# A nanobody at a cyclophilin-like surface

A tyrosine on a loop of the target, an Asgard group protein containing a cyclophilin TM1367-like domain, marked this site: both the framework and CDR3 of the starting nanobody met it. Every structure here was modeled, so each effect on binding is a prediction rather than a measurement.

Target: MCDTVSKLEVFPVSFTFEGFGEVEGEFYRIKAPHSTEKIWYALPIGGRCKTYENAEIFFLTDIQVKSEHPTFDVEPGDIAYWPMSKAICLFWEKIKPYSEVNIIGKITKNIELLPKVRNLARVVLSKRED

Starting nanobody: QVQLVESGGGLVQAGDSLRLSCAASGLTFSSYNMGWFRQAPGREREFVASIASDGFTLYGTDSVKGRFAISRDNAKNTMYLQMNSLKPEDTAVYYCAAIRGFFSLDKDSYWGQGTQVTVSS

The two are predicted to dock like this:
């Protein structure tokens, strides 16, 4: 049991929404290793959220990565990179994005806070030290 | 009753421009995100562009981004798509949509009937 799980490399991250709360996640390389790695080594990344009463939040970055095993199918809790907008996206429901995204991780804690995040809220994505 | 009515389509030659309009009624236009989608024969409907209630825009491909410009006039309850340097591959029925999300479609979207754009070589 533990050998397979212990060999999966995960990168703990945190999304801090200024003055509101913190959502925890993990990056993993298995689906989009180049995207995941490039974003990880660029942390911390700050921005302003955009959300429009849907099951997603995103914020723009300066990170440029190509499509990598891209998909229109996201699952609740997915963290993704959106190459067309250079955005990091958080999903808390199953939806079909307009463009394909690179899945780079998952939310692991406090996902219930995401629907309450306000448009234009400040967010910092950072490495989490356990 | 929500209605979205597209207009401005037609037959044009490659290199020409067209401006599509989408007039909305029966909703609070300024609170909706708006989008353009297109469907060519034998193809699935594809995303062209969207514009949020706050004016933020998104385009479906680099080719569209360089040639098309989406805009909205909340006072007139109307969204526009300026299409420049038209190519035969832009030939499609163009649909407007009023959507609650910006990044994705949701169940509560409203759609127009579509307007045909045909670009001949």
């Amino acid at each position: 049991m533990c050998d397979t799980v212990s060999k999966l490399e995960v990168f703990p991250v945190s999304f801090t929404f200024e003055g509101f709360g913190e959502v925890e996640g993990e990056f993993y390389r298995i689906k989009a290793p180049h995207s995941t790695e490039k974003i990880w080594y660029a942390l911390p990344i700050g921005g302003r959220c955009k959300t429009y009463e849907n099951a997603e939040i995103f914020f723009l970055t300066d990170i440029q990565v190509k499509s990598e095993h891209p998909t229109f199918d996201v699952e609740p809790g997915d963290i993704a990179y959106w190459p067309m907008s250079k955005a990091i996206c958080l999903f808390w429901e199953k939806i079909k994005p307009y463009s394909e995204v690179n899945i780079i991780g998952k939310i692991t804690k406090n996902i219930e806070l995401l629907p309450k995040v306000r448009n234009l809220a400040r967010v910092v994505l950072s490495k989490r030290e356990d | 009753q929500v209605q979205l009515v597209e207009s401005g389509g037609g037959l044009v030659q490659a290199g020409d421009s067209l401006r599509l309009s989408c007039a909305a009624s029966g909703l609070t236009f300024s609170s909706y995100n708006m989008g353009w989608f297109r469907q060519a024969p034998g193809r699935e409907r594809e995303f062209v562009a969207s514009i949020a209630s706050d004016g933020f825009t998104l385009y479906g491909t680099d080719s569209v981004k360089g040639r098309f410009a989406i805009s909205r006039d909340n006072a007139k309850n109307t969204m526009y798509l300026q299409m420049n340097s038209l190519k035969p591959e832009d030939t499609a029925v163009y649909y407007c949509a009023a959507i609650r999300g910006f990044f994705s479609l949701d169940k509560d979207s409203y759609w127009g009937q579509g307007t045909q754009v045909t670009v001949s070589s």

Numbering runs sequentially along each chain, without an antibody scheme. The tyrosine was the target's Tyr98, and nearby strands displayed its Tyr52, Glu56, Phe58 and Trp82. Each variant carried replacements in the binder and was compared with the parent, the best design up to that point.

## CDR3 and its neighboring loops

Swapping in p.Ile99Leu, p.Phe102Leu and p.Phe103Ile, all in CDR3, left a stronger predicted binder. Leu99 rested on the target's Tyr98, which isoleucine had only grazed. Leu102 stayed against the target's Tyr52 and Phe58 and added a backbone hydrogen bond to its Glu56. Ile103 kept the target's Trp82, Cys89 and Phe91, gave up Pro97 and Val101, and reached Phe58. Smaller hydrophobic side chains may have seated the loop better, though no single replacement could take the credit. This variant became the parent.

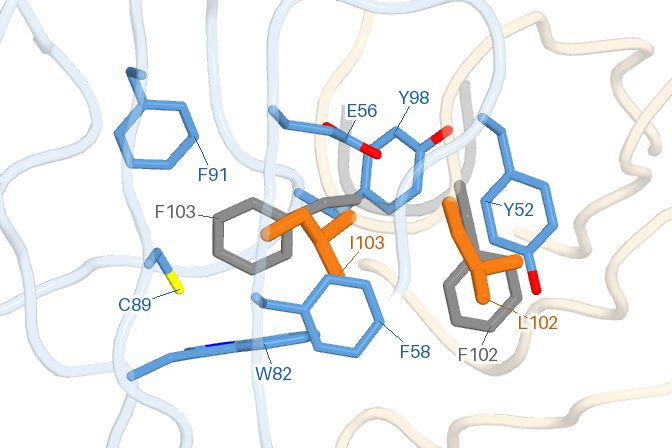
Binder p.Phe102Leu and p.Phe103Ile near target Tyr52, Phe58 and Trp82, with old side chains gray, new ones orange and target residues blue. Throughout, dashed lines are the polar contacts of just the one model drawn; only those that persist from model to model count as bonds in the text.

Together, p.Asn33Tyr in CDR1 and p.Arg100Gln in CDR3 yielded a binder predicted to grip far less firmly than the parent. Asn33 had brushed the target's Tyr52, while Arg100 had lain against its Glu53, joined backbone to backbone. The variant could not be placed reliably, leaving added bulk and lost positive charge as possible causes.

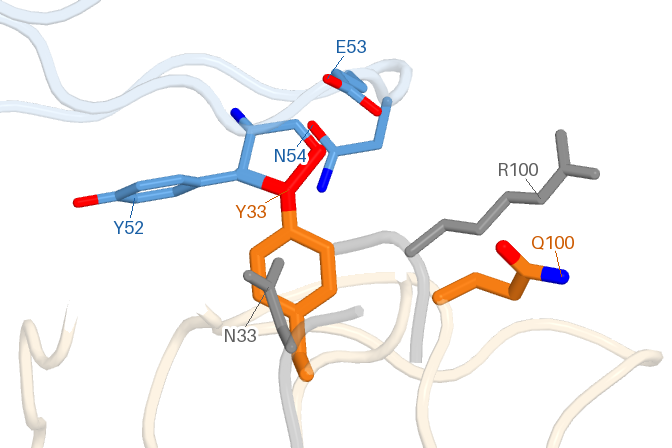
Binder p.Arg100Gln and p.Asn33Tyr beside target Tyr52, Glu53 and Asn54.

In predicted binding, p.Tyr59Phe in CDR2 and p.Leu105Phe in CDR3 made the design superior to the parent. Position 59 skimmed the target's Met84 with or without its hydroxyl. Phe105 preserved a backbone hydrogen bond to the target's Lys96 and contact with its Tyr98, and now also leaned on Lys96. A ring can cover the hydrocarbon part of a lysine, which may have helped. Both replacements were carried forward.

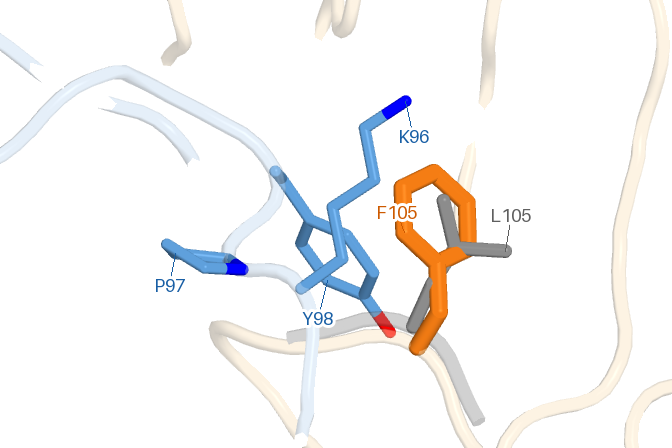
Binder p.Leu105Phe with target Lys96, Pro97 and Tyr98.

With p.Asp54Val in CDR2 and p.Ser104Pro in CDR3, the prediction was for a much poorer binder. Asp54 had hydrogen-bonded to the target's Tyr52 and Asn119. Ser104 had bonded to the target's Asn54, Glu56 and Tyr98 through its backbone, and to Glu56 through its hydroxyl. No dependable complex emerged. Valine lacks a polar side chain, and proline has neither hydroxyl nor backbone NH, so either could have been responsible.

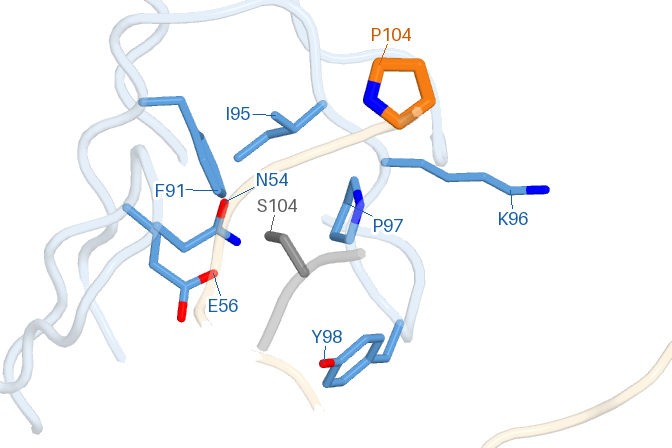
Binder p.Ser104Pro, overlaid on the parent's pose, near target Asn54, Glu56 and Tyr98.

In the presence of p.Leu102Phe and p.Ser104His, predicted binding appeared diminished. Phe102 matched leucine's contacts. His104 still bonded to the target's Glu56 and Tyr98 but lost the backbone bonds to Asn54 and Glu56. The binder's Gly101 also let go of the target's Tyr98, suggesting that the bulkier pair had disturbed CDR3. The parent stayed.

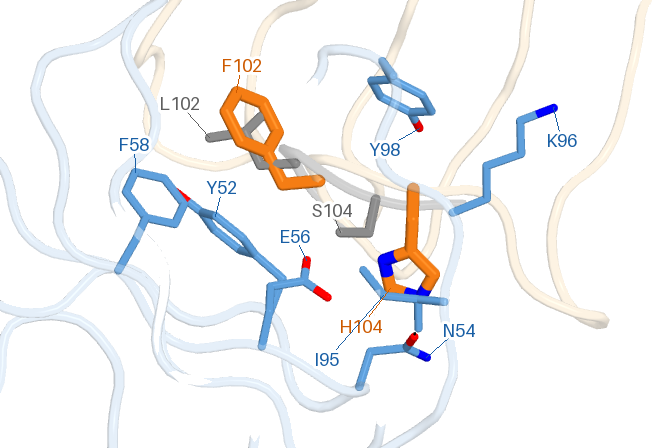
Binder p.Ser104His and p.Leu102Phe among target Tyr52, Asn54, Glu56 and Phe58.

## The flanks of the interface

Introducing p.Asp106Ile in CDR3 gave a stronger binder in the model. Aspartate had hardly reached the target's Asn54, whereas isoleucine settled against its Glu53, Ala55 and Glu56. The binder's Lys107 gained a salt bridge to that Glu53, although a few contacts elsewhere lapsed. Removing a negative charge beside glutamates probably eased repulsion while adding nonpolar contact. This became the new parent.

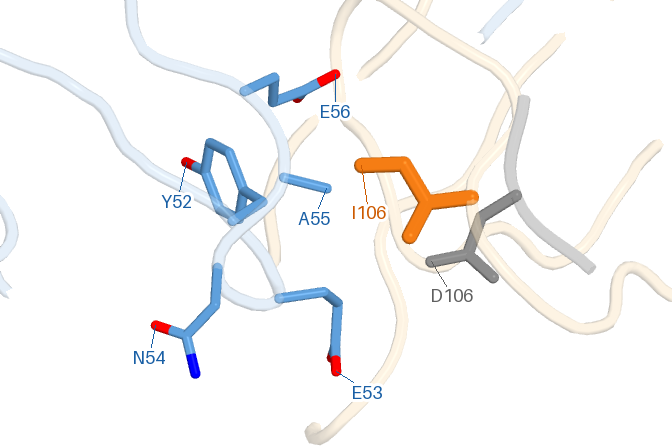
Binder p.Asp106Ile alongside target Glu53, Ala55 and Glu56.

The CDR2 replacement p.Leu58Pro yielded a binder expected to hold the target more firmly. Leucine had touched the target's Phe58; proline lay on its Leu60 and Ser85 instead. The binder's framework Phe47 gained the target's Met84, while its Ile103 lost the target's Phe91. A compact, rigid ring may have suited this spot, and the replacement was kept.

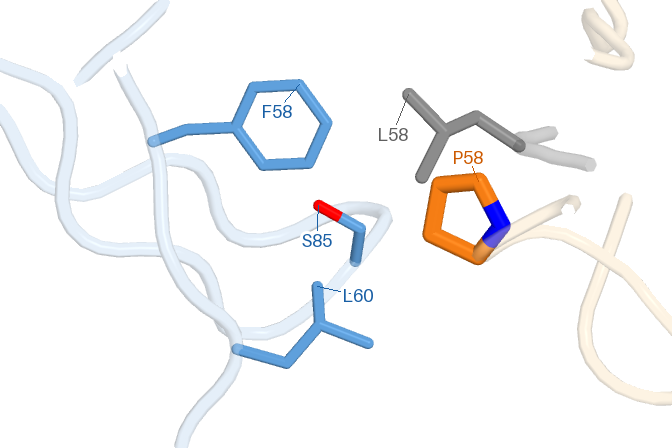
Binder p.Leu58Pro with target Phe58, Leu60 and Ser85.

## The center of CDR3

For predicted binding, p.Gly101Tyr, p.Ile103Leu and p.Phe105Tyr made the variant far inferior to the parent. All three original residues had made backbone hydrogen bonds, Gly101 and Ile103 to the target's Tyr98 and Phe105 to its Lys96. The variant had no trustworthy pose. Glycine to tyrosine was the most drastic change and may have crowded the loop, but it was never tested alone.

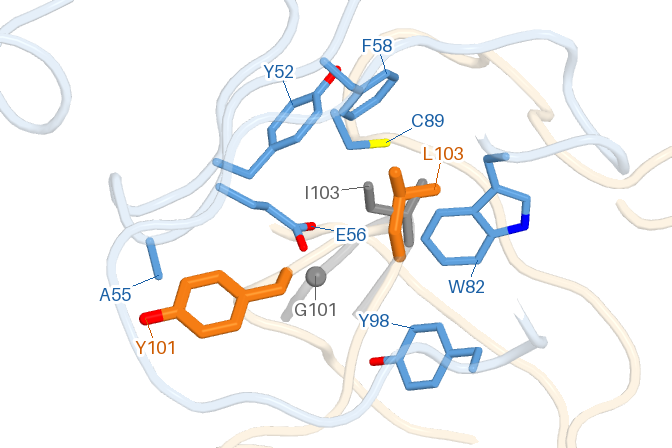
Binder p.Ile103Leu and p.Gly101Tyr near target Glu56, Phe58, Trp82 and Tyr98.

On its own, p.Leu102Lys was predicted to make a much poorer binder. Leucine had nestled against the target's Tyr52 and Phe58, and with lysine no convincing arrangement was found. A charge was probably costly to bury against those rings.

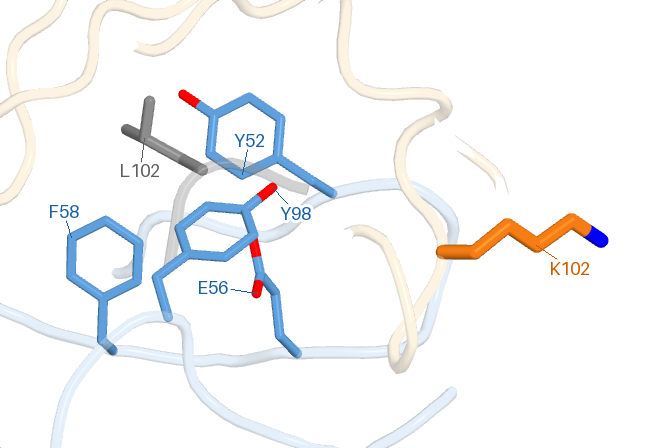
Binder p.Leu102Lys, superimposed on the parent's pose, beside target Tyr52 and Phe58.

With p.Leu102Asn, modeled binding appeared greatly diminished, and the binder's placement was uncertain. Asparagine is neutral and close to leucine in size, so polarity itself seemed a poor match for the target's aromatic pair.

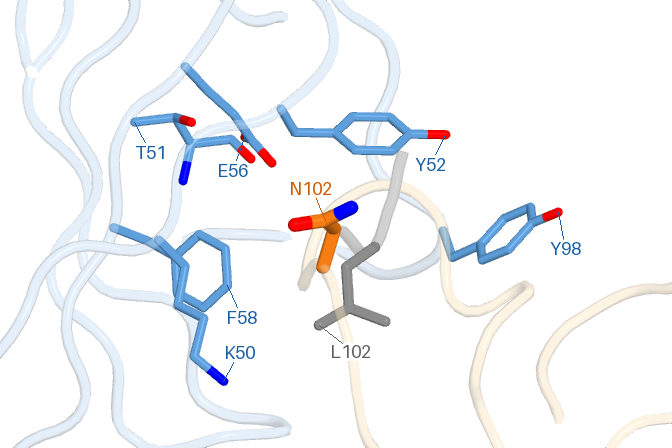
Binder p.Leu102Asn near target Tyr52, Glu56 and Phe58.

Swapping in p.Leu102Ser left a far weaker predicted binder. Serine still touched the target's Tyr52 and Phe58, but the backbone bond to its Glu56 disappeared and the nanobody shifted. The binder's Phe47 left the target's Trp82 and Tyr98, while its Phe56 picked up the target's Gln64, Val65 and Lys66. A small polar side chain apparently could not anchor the loop, and Leu102 remained.

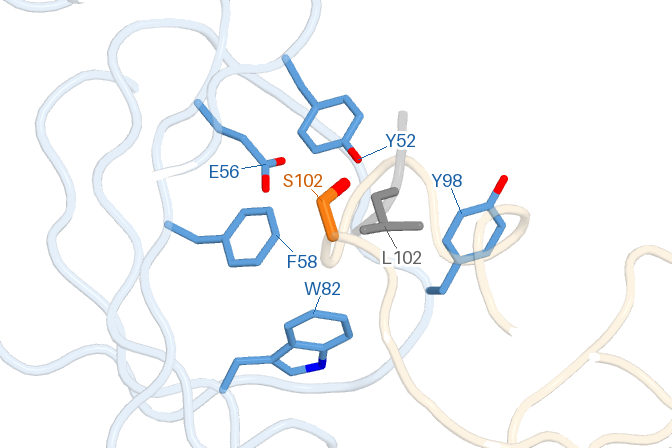
Binder p.Leu102Ser with target Tyr52, Glu56 and Phe58.

## Around the target's strands

Combining p.Phe56Glu in CDR2 with p.Phe105Ile in CDR3 yielded a much looser predicted grip. The binder's Phe56 had covered the target's Lys50, Phe58 and Leu60; glutamate found no lasting contact, even with that lysine. Ile105 retained phenylalanine's partners, the target's Lys96 and Tyr98. The contacts therefore pointed to lost hydrophobic cover at position 56, though neither change was isolated.

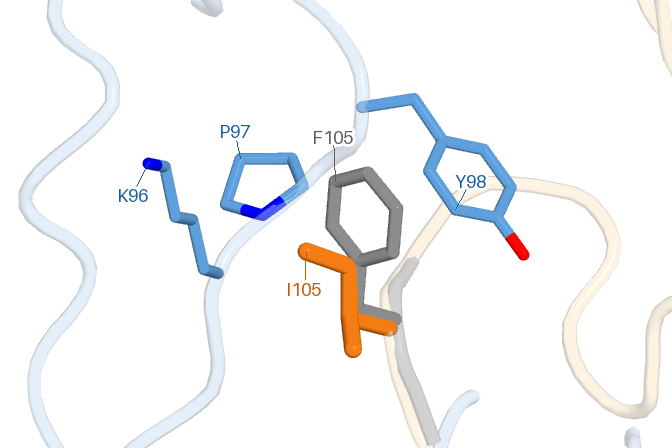
Binder p.Phe105Ile against target Lys96, Pro97 and Tyr98.

In terms of predicted binding, p.Ile106Leu put the variant about on par with the parent. Leucine kept the target's Glu53 and Ala55 and traded its Glu56 for Ile95. This position seemed to accept either aliphatic shape, and the parent kept isoleucine.

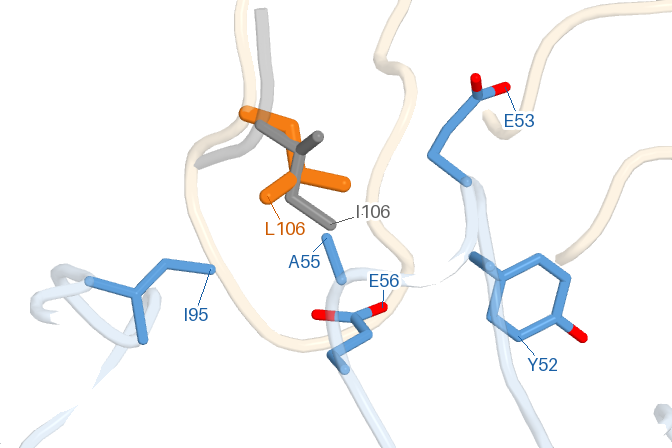
Binder p.Ile106Leu near target Glu53, Ala55, Glu56 and Ile95.

The replacement p.Ile103Arg made what was likely a far poorer binder, by prediction. Isoleucine had occupied a patch formed by the target's Glu56, Phe58, Trp82 and Cys89, and arginine gave no credible complex. Despite the glutamate, this largely nonpolar patch probably could not house a long, charged side chain.

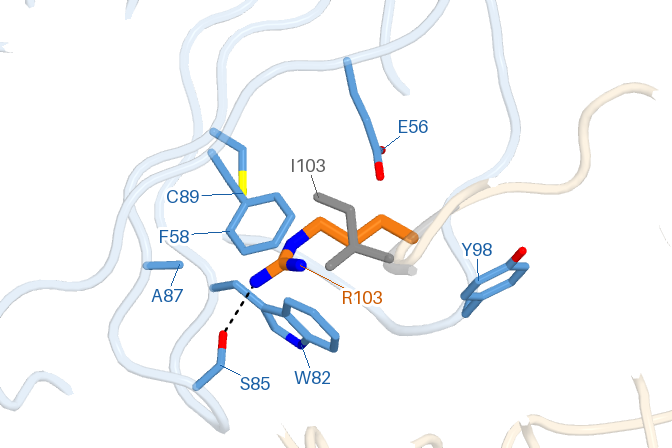
Binder p.Ile103Arg among target Glu56, Phe58, Trp82 and Cys89.

In the presence of p.Phe56Ile, p.Ile103Gly and p.Ser104Pro, computed binding fell sharply. The binder lost the ring that had covered the target's Lys50, Phe58 and Leu60, the side chain that had met its Trp82 and Cys89, and the hydroxyl bonded to its Glu56. With no reliable pose, these costs could not be separated.

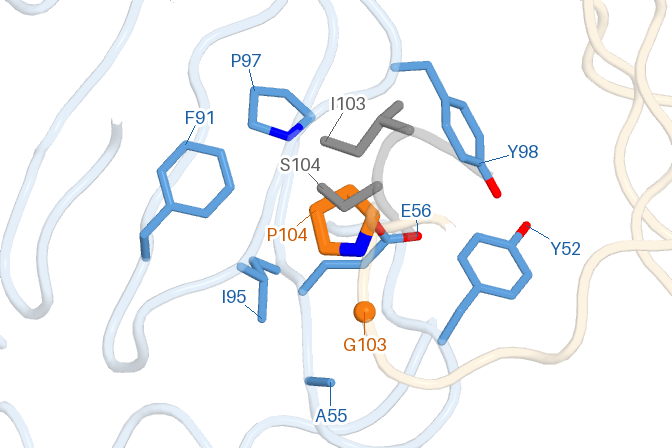
Binder p.Ser104Pro and p.Ile103Gly, laid onto the parent's pose, near target Glu56, Ile95 and Tyr98.

Bringing p.Arg100Lys, p.Leu102Phe and p.Phe105Glu into CDR3 left a much weaker predicted binder. Lys100 touched the target's Glu53 without arginine's salt bridge, and the binder's Lys107 lost its own bridge to that residue. Phe102 kept leucine's contacts. Glu105 retained its backbone bond to the target's Lys96 but no longer rested against that residue. Lost charge pairing and lost packing may both have contributed.

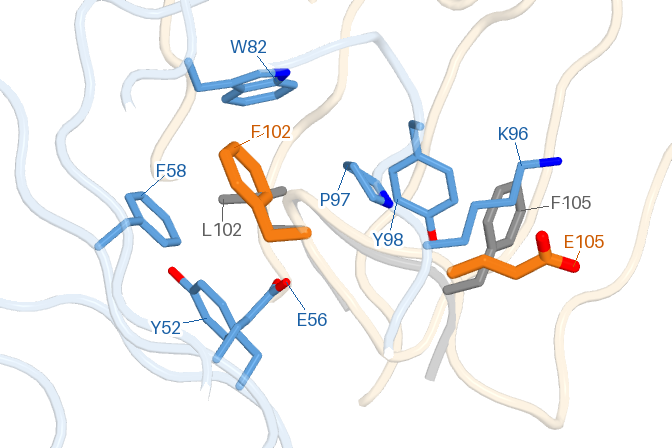
Binder p.Leu102Phe and p.Phe105Glu with target Tyr52, Phe58, Lys96 and Tyr98.

In CDR2, p.Pro58Lys yielded a binder predicted to grip far less firmly. Proline had fitted against the target's Leu60 and Ser85, and the lysine variant could not be positioned with confidence. Since leucine had also been accommodated here, charge or length seemed a likelier problem than lost rigidity alone.

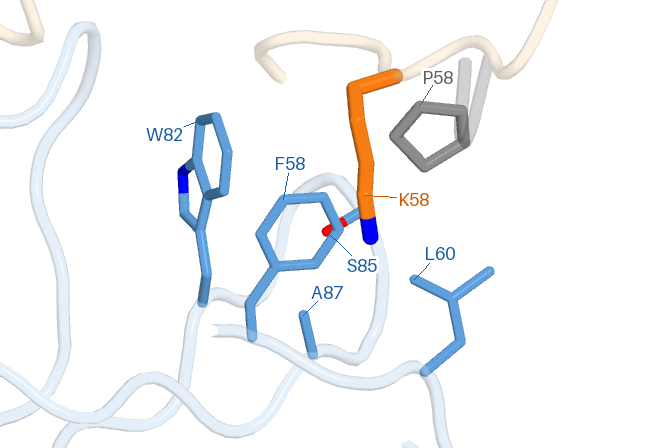
Binder p.Pro58Lys, overlaid on the parent's pose, beside target Phe58, Leu60 and Ser85.

## The whole interface

The best design was the parent established by p.Leu58Pro, which also carried p.Tyr59Phe, p.Ile99Leu, p.Phe102Leu, p.Phe103Ile, p.Leu105Phe and p.Asp106Ile. It was predicted to bind far better than the starting nanobody, with a confidently modeled interface.

Final nanobody: QVQLVESGGGLVQAGDSLRLSCAASGLTFSSYNMGWFRQAPGREREFVASIASDGFTPFGTDSVKGRFAISRDNAKNTMYLQMNSLKPEDTAVYYCAALRGLISFIKDSYWGQGTQVTVSS

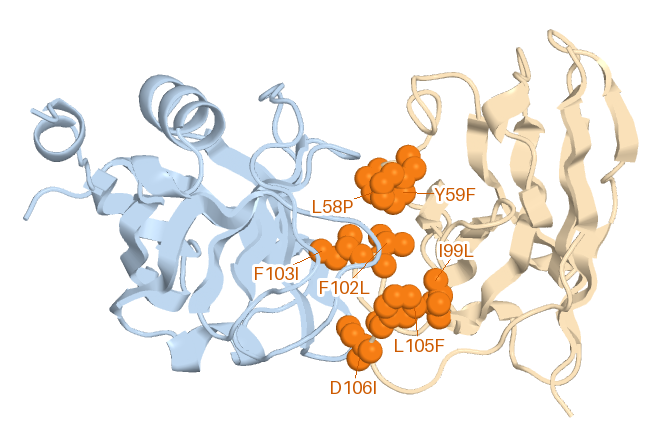
The final complex, with the target pale blue, the binder pale orange and side chains that differ from the start as orange spheres.

The predictions favored a hydrophobic CDR3 center, held by backbone hydrogen bonds to the target's Glu56, Lys96 and Tyr98. The binder's Leu102 suited the target's Tyr52 and Phe58, and its Ile103 the patch around the target's Trp82 and Cys89. The binder's Phe37, Phe47, Leu99 and Phe105 gathered around the target's Tyr98. Beside the target's Glu53, position 106 did well with isoleucine or leucine, while the binder's Arg100 and Lys107 supplied salt bridges. In CDR2, the favored design set Phe56 and Pro58 against the target's Leu60.

The models most clearly disfavored polar or charged side chains at binder position 102, arginine at 103, lysine at 58 and aspartate at 106. Bulk at 101, proline or histidine at 104 and glutamate at 56 or 105 also accompanied weaker predicted binding, but only in combinations, so those warnings were less certain.